Mutating a minibinder against a PIN domain protein

The surface this binder covered, on a PIN domain-containing protein from the Methanomada group, was a largely hydrophobic stretch of strands, loops and helices with charged residues around its rim. The 91-residue minibinder lay across it using its second and third helices.

Target sequence: MQKHKSTDYNRNAICSIRILPDICVLISHNLSRLIKLGFIEGFEIVLPDFIEFTVDVLCDGRLKAGFYSEIAELKRLETKRKINILYCDYGKPLPINRRELIRMEDEFILEIAVATNSILLTSDKSLKEEAASVKQPVVYIPPRFQKNIKELAGELD

Starting binder: MSSFAGFIISIISAASSGGSSAAKFYIAGILYFMLEKLFDALQAKDKEKLKKIAKKAKKIADKLIKLYKKKKLSSKSLEEIYKEVEEEFKD

Here is the predicted structure of the unmutated complex.
């Protein structure tokens, strides 16, 4: 499992603008909905190679199902050439302990965002504020947008 | 102060720090502005405006990618994109 490597995340051949979604954005399906609305069509979606492990540790079965449904939808959108998916090899061991993983997750995501030169996409206000404090570009999806994005994506399909 | 004026001040502050991230801050702000307009149109249940915003968002995404690939993203080019969006949705 750890031997599966994505392509080199420093690859410049595509020259695309990169979005790094946090787990909350993926679980809510806000990323796929934004892509379908055209907001980030043609962009590259960066996913850390550890993202599934993190979800398996931190999320219950209902949230896990939401996450994996979103991954499947993103792969369909990639097949339709709406986006490109880039898996990023983090290259460092992760804590097994849930409490430590929760404490360190924001640091891991920010480190990946810097290394891949991505725009962070988050629904977590504290992560947005932390990104701003370290001058990491971030788009925040506040709670008032989450429900409306879901309805709008359904109407424009 | 309007949300968009606060957004512009925020971008200027971040861009003054320099570095390769400046264009990404402008892109993030344009995306947030378009999301805010999308939310307003949905709340008003204005289907025609929703379709216009979605169509414009796709055009903006295409333009941003084109400028990025040509290394022509700048505060000036991004400000021009913002003005285009602002004029289209000022009412």
């Amino acid at each position: 499992m750890q031997k599966h490597k994505s392509t080199d995340y420093n690859r410049n051949a595509i020259c695309s603008i990169r979005i790094l979604p946090d787990i909350c954005v993926l679980i809510s399906h806000n990323l796929s909905r934004l892509i379908k609305l055209g907001f980030i069509e043609g962009f590259e979606i960066v996913l850390p190679d550890f993202i599934e492990f993190t979800v398996d540790v931190l999320c219950d079965g209902r949230l896990k199902a939401g996450f994996y449904s979103e991954i499947a939808e993103l792969k369909r959108l990639e097949t339709k050439r709406k986006i490109n998916i880039l898996y990023c090899d983090y290259g460092k061991p992760l804590p097994i302990n849930r409490r430590e993983l929760i404490r360190m997750e924001d640091e891991f995501i920010l480190e990946i965002a810097v290394a891949t030169n991505s725009i962070l996409l988050t629904s977590d206000k504290s992560l947005k504020e932390e990104a701003a404090s370290v001058k990491q570009p971030v788009v925040y999806i506040p709670p008032r947008f989450q429900k409306n994005i879901k309805e709008l994506a359904g109407e424009l399909d | 102060m309007s949300s968009f004026a606060g957004f512009i001040i925020s971008i200027i502050s971040a861009a003054s720090s320099g570095g390769s991230s400046a264009a990404k801050f402008y892109i993030a702000g344009i995306l947030y502005f378009m999301l805010e307009k999308l939310f307003d149109a949905l709340q008003a249940k204005d289907k025609e405006k929703l379709k216009k915003i979605a169509k414009k968002a796709k055009k903006i995404a295409d333009k941003l990618i084109k400028l990025y690939k040509k290394k022509k993203l700048s505060s000036k080019s991004l400000e021009e994109i913002y003005k285009e969006v602002e004029e289209e949705f000022k009412d």

All structures and changes in binding described here were computed, and none was measured. Each round mutated the baseline, meaning the best design so far, and was compared with it.

Round 1. Arginine in place of Ala57 ranked far worse. This alanine in the binder's third helix had rested against target Phe39, and the variant had no reliable pose. A long, charged side chain probably could not fit where a methyl group met an aromatic ring.

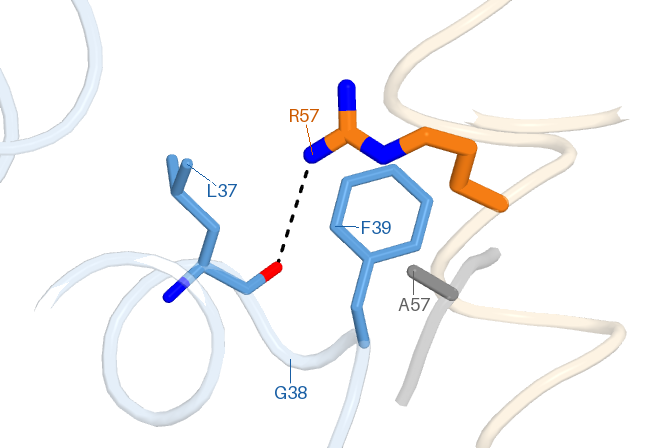
Arginine in place of binder Ala57 near target Leu37, Gly38 and Phe39, with the old side chain gray, the new one orange and target residues blue. These views use one predicted model apiece and draw its polar contacts as dashes; the text goes by what most predictions agree on, which may be fewer bonds.

Round 2. With asparagine in place of Leu50, predicted affinity fell sharply. No dependable pose emerged, although this third-helix leucine had made no consistent target contact. Contacts therefore did not explain the loss; perhaps the helices needed a hydrophobic residue here to pack together.

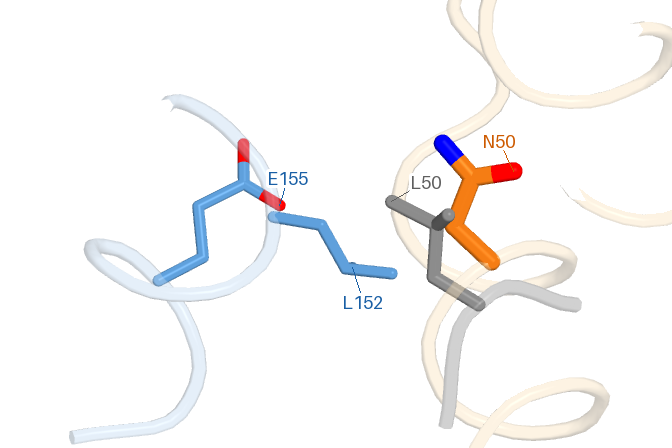
Asparagine in place of binder Leu50, with target Leu152 and Glu155.

Round 3. Glutamate in place of Leu35 made the binder less likely to bind, by the model. From the second helix, the leucine had packed against target Leu34, Phe39 and Phe145. The pose shifted, and glutamate instead touched target Val139 and hydrogen-bonded to the Tyr140 backbone, while binder Phe25 lost target Gln136 and Pro137. The new contacts apparently could not make up for putting a charge in a greasy patch.

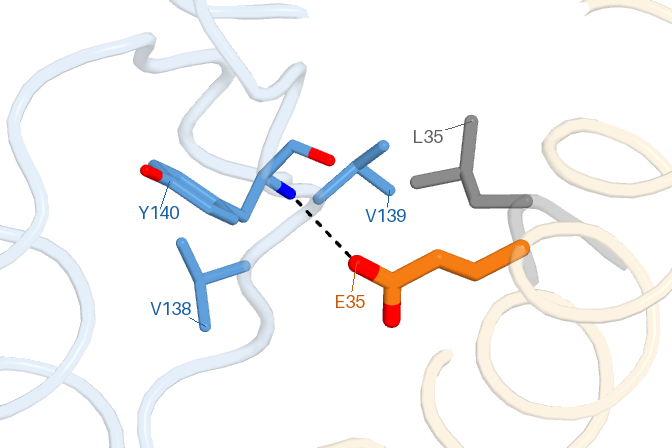
Glutamate in place of binder Leu35 near target Val138, Val139 and Tyr140, with the old binder overlaid on the new pose.

Round 4. Arginine in place of Phe39, glutamate in place of Leu50 and isoleucine in place of Ala54 together ranked much worse. Binder Phe39 had lain against target Arg144, Phe145 and Asn148, whereas Ala54 only grazed target Leu37. The variant could not be placed with confidence. Swapping hydrophobic residues for charges was a plausible cause, but no single mutation could be blamed.

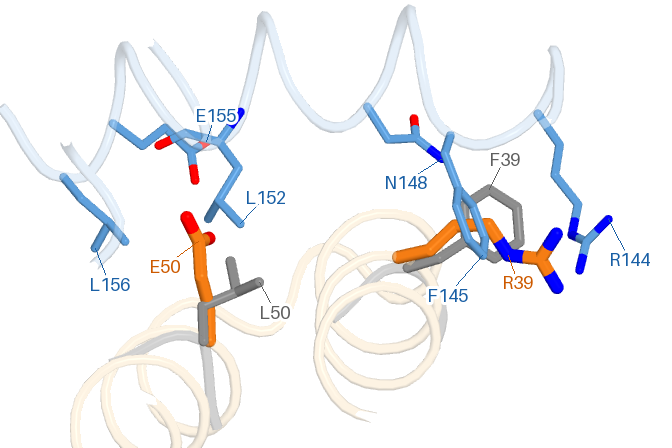
Arginine in place of binder Phe39 and glutamate in place of Leu50, overlaid on the earlier pose, with target Arg144, Phe145, Asn148, Leu152, Glu155 and Leu156.

Round 5. Aspartate in place of Gln43 raised predicted affinity and became the baseline. The second-helix glutamine had no lasting target contact, and aspartate merely brushed target Asn148, which explained little. Later models paired it with target Arg144 in a salt bridge, so charge complementarity may have helped.

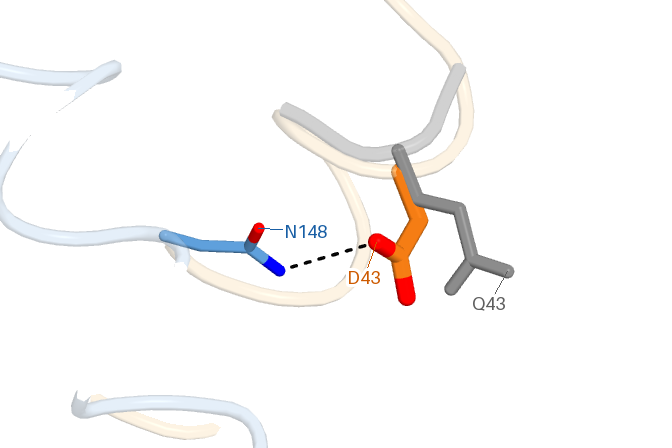
Aspartate in place of binder Gln43, with target Asn148.

Round 6. Tyrosine in place of Leu38, with leucine in place of Tyr68, gave far lower predicted affinity. Binder Leu38 had contacted target Phe39 and Leu152, while Tyr68 covered target Cys15, Ser16 and Ile17. No trustworthy pose remained. A bulky ring at 38 may have crowded the interface, though the mutations were not tested separately.

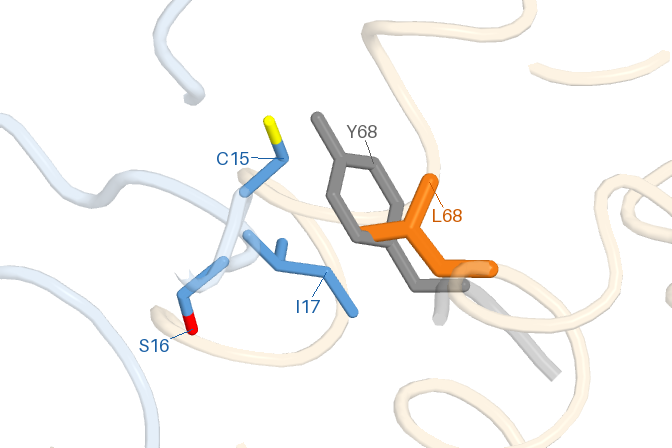
Leucine in place of binder Tyr68, overlaid on the earlier pose, with target Cys15, Ser16 and Ile17.

Round 7. Asparagine in place of Tyr32 ranked better and was carried forward. In the baseline, this second-helix tyrosine only skimmed target Tyr140. Asparagine hydrogen-bonded to the backbone of target Val138 and Tyr140 and packed against Val139. Its amide can both donate and accept hydrogen bonds, which likely suited the exposed strand edge.

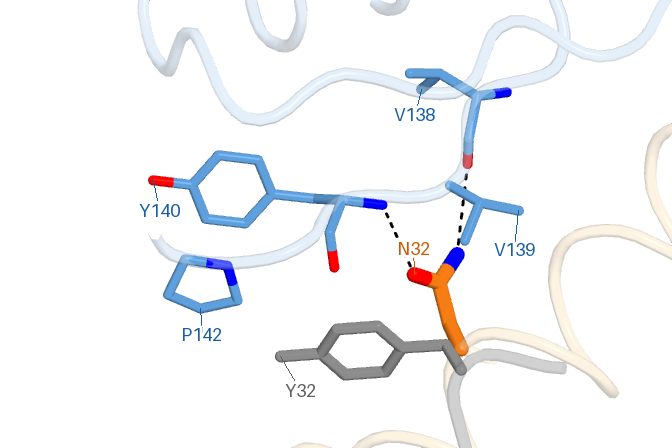
Asparagine in place of binder Tyr32, with target Val138, Val139, Tyr140 and Pro142.

Round 8. Alanine in place of Leu35, combined with tyrosine in place of Phe39, left the binder much less likely to bind, by the model. Leucine had packed against target Leu34 and Phe39; alanine scarcely reached the latter. At binder position 39, tyrosine kept target Ile141 and Phe145 but lost Pro142 and Ile149. Both mutations thinned the hydrophobic packing, so either could have been responsible.

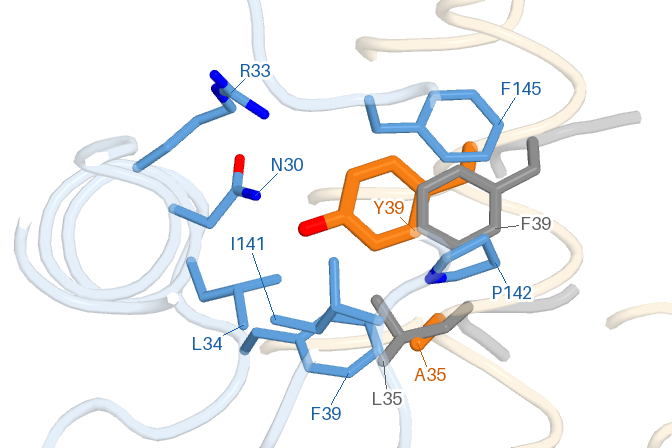
Tyrosine in place of binder Phe39 and alanine in place of Leu35, with target Asn30, Arg33, Leu34, Phe39, Ile141, Pro142 and Phe145.

Round 9. Isoleucine in place of Leu31 ranked about the same and was not kept. This second-helix position held on to target Val139 and exchanged Ile40 for Phe43, seemingly an even trade between hydrophobic partners.

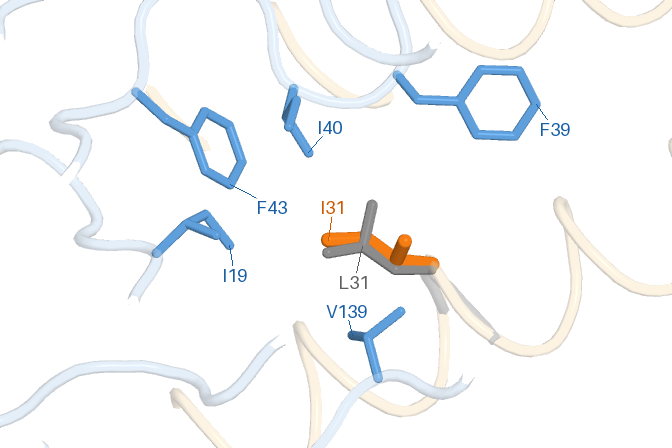
Isoleucine in place of binder Leu31, with target Ile19, Phe39, Ile40, Phe43 and Val139.

Round 10. With leucine in place of Lys24 and valine in place of Ile65, predicted affinity was higher, and both joined the baseline. Leucine, early in the second helix, retained target Ile119 and Pro137 and added Asn117, while binder Ala28 gained Ile119. Valine sat on target Gly42 and Phe43 just as isoleucine had. An uncharged side chain at 24 plausibly suited its nonpolar neighbors, but the gain belonged to the pair.

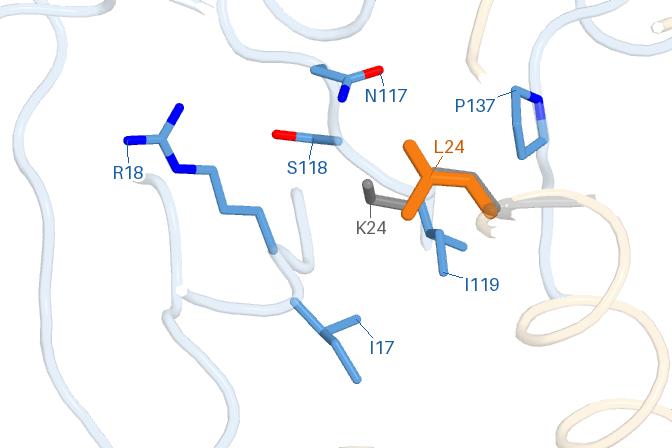
Leucine in place of binder Lys24, with target Ile17, Arg18, Asn117, Ser118, Ile119 and Pro137.

Round 11. Lysine in place of Ser21, plus isoleucine in place of Leu31, left predicted affinity essentially unchanged, so the baseline stood. Serine had hardly touched target Asn117, whereas the longer lysine hydrogen-bonded to target Gln136. Isoleucine repeated its earlier exchange of partners. Binder Lys58 also came near target Lys82, and those like charges may have offset the new bond.

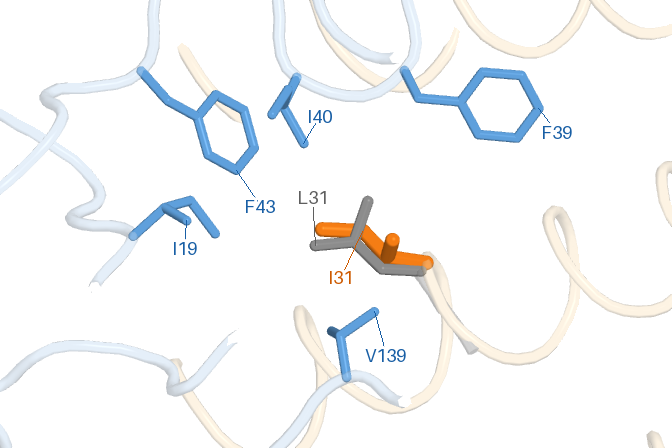
Isoleucine in place of binder Leu31, with target Ile19, Phe39, Ile40, Phe43 and Val139.

Round 12. Lysine in place of Ser21, isoleucine in place of Leu50 and alanine in place of Tyr68 ranked better, and all were retained. Lysine again bonded to target Gln136 and also leaned on Pro137. Leu50 had by now reached target Leu152, a contact isoleucine preserved. Alanine kept target Cys15 and Ile17 but gave up Ser16, while binder Leu24 and Leu73 gained target Ile14. Removing the ring may have let that loop settle closer, although no mutation's share was isolated.

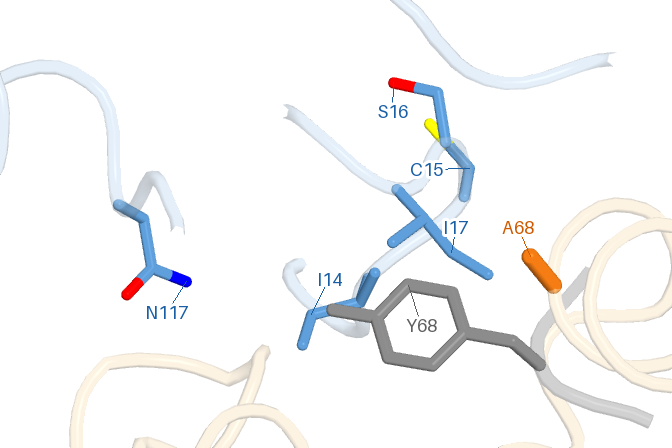
Alanine in place of binder Tyr68, with target Ile14, Cys15, Ser16, Ile17 and Asn117.

Round 13. Tyrosine in place of Ala28 and tyrosine in place of Val65 lowered predicted affinity substantially. Position 28 moved off target Ile119 onto Pro137, Val138 and Val139, and position 65 kept target Gly42 but lost Phe43. Binder Phe25 also lost target Lys135 and Gln136, and Leu31 lost Ile40. One or both rings probably wedged the surfaces apart.

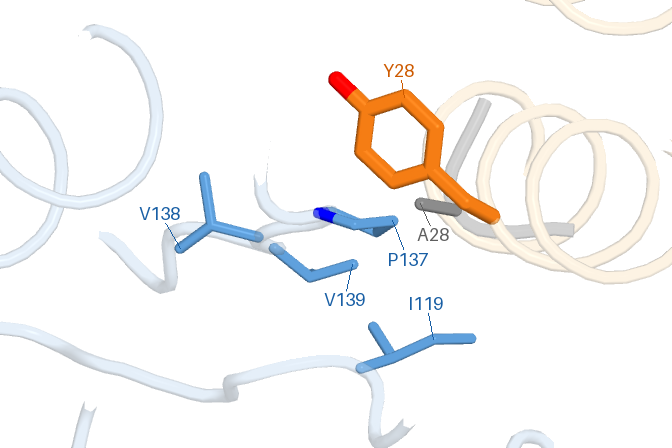
Tyrosine in place of binder Ala28, with target Ile119, Pro137, Val138 and Val139.

Round 14. Glutamate in place of Lys83 made no appreciable difference to the ranking and was dropped. Neither residue at this fourth-helix position engaged the target consistently, so the reversed charge presumably had little to act on.

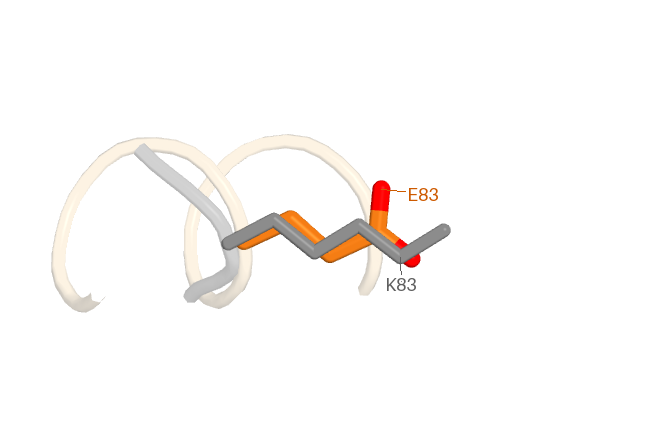
Glutamate in place of binder Lys83, with no target residue close enough to draw.

Round 15. With isoleucine in place of Ala28, the binder was about as likely to bind, by the model, and alanine stayed. Isoleucine added target Pro137 and Val139 to the existing Ile119 contact. However, binder Leu31 and Asn32 both lost Val139, and Asn32 lost its bond to the Val138 backbone. The extra bulk seemed to gain contacts at its neighbors' expense.

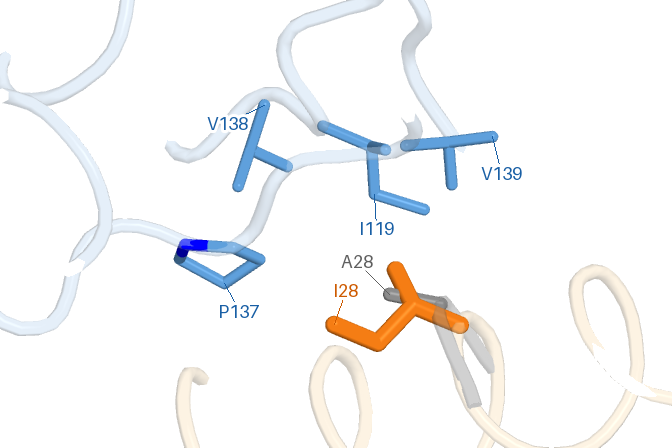
Isoleucine in place of binder Ala28, with target Ile119, Pro137, Val138 and Val139.

Round 16. Isoleucine in place of Phe25 ranked level with the baseline and was set aside. It maintained packing on target Lys135 and Pro137 but lost Gln136, as did binder Lys21. Neither the ring nor that hydrogen bond appeared essential.

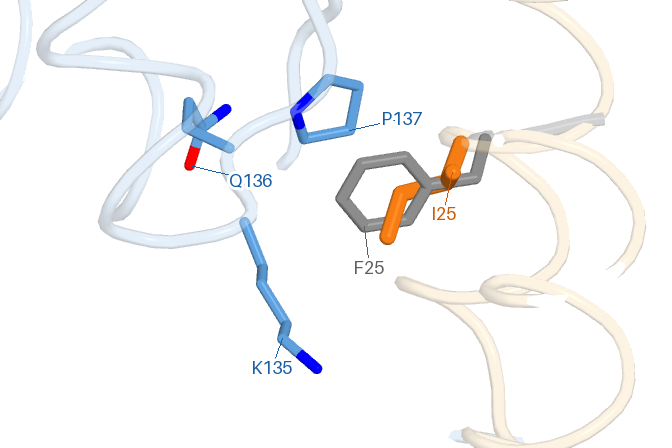
Isoleucine in place of binder Phe25, with target Lys135, Gln136 and Pro137.

Round 17. Asparagine in place of Ala23, with threonine in place of Asn32, gave similar predicted affinity and was not adopted. Position 23 lost a faint contact with target Ile14. Threonine only brushed target Val139 and lacked asparagine's backbone hydrogen bonds. The contacts did not explain the tie, which suggested that round 7 owed something to simply removing tyrosine.

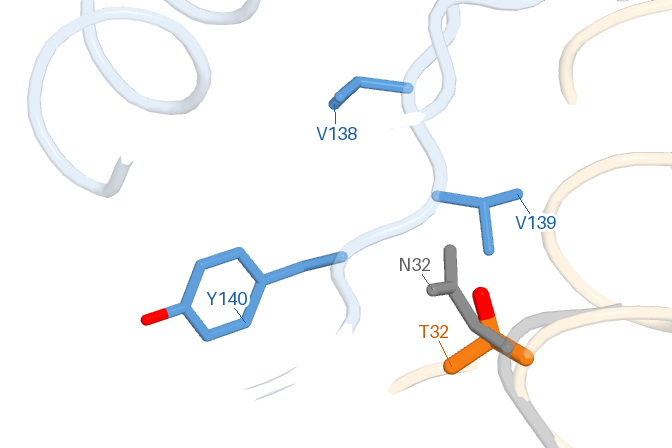
Threonine in place of binder Asn32, with target Val138, Val139 and Tyr140.

The best design overall came from round 12. It carried Lys21, Leu24, Asn32, Asp43, Ile50, Val65 and Ala68, ranked far better than the start and had a confidently predicted interface.

Final binder: MSSFAGFIISIISAASSGGSKAALFYIAGILNFMLEKLFDALDAKDKEKIKKIAKKAKKIADKLVKLAKKKKLSSKSLEEIYKEVEEEFKD

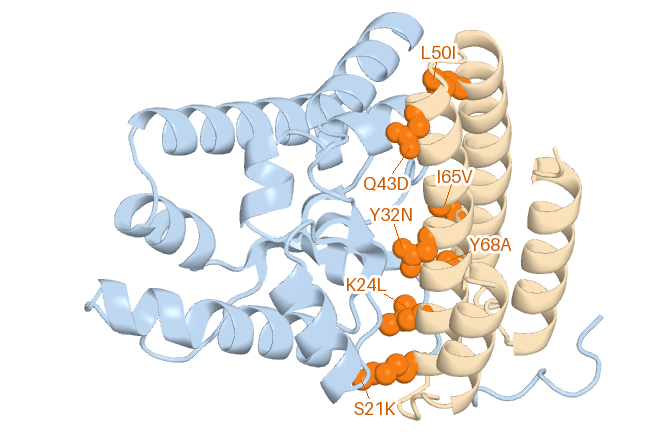
The whole final complex, with the target pale blue, the binder pale orange and side chains that differ from the start as orange spheres.

For this target, the predictions favored a hydrophobic center: binder Met34, Leu35, Leu38 and a small Ala57 around target Phe39, leucine or isoleucine at 31 against target Val139, and binder Phe39 against target Ile141, Pro142 and Phe145. Around that center, the preferred design had nonpolar residues at 24, 25, 27 and 28 over target Ile119 and Pro137, an aliphatic residue at 50 beside target Leu152, and compact side chains at 65 and 68.

Polar groups fitted at the margins, with a small polar residue at binder position 32 by the target's strand edge, aspartate at 43 near target Arg144, and Lys58 opposite target Glu41. The predictions argued against glutamate at 35, arginine at 57 and polar residues at 50. Less certainly, because these came in combinations, they also disfavored shrinking Leu35, replacing binder Phe39 with arginine or tyrosine, and putting tyrosine at 28, 38 or 65.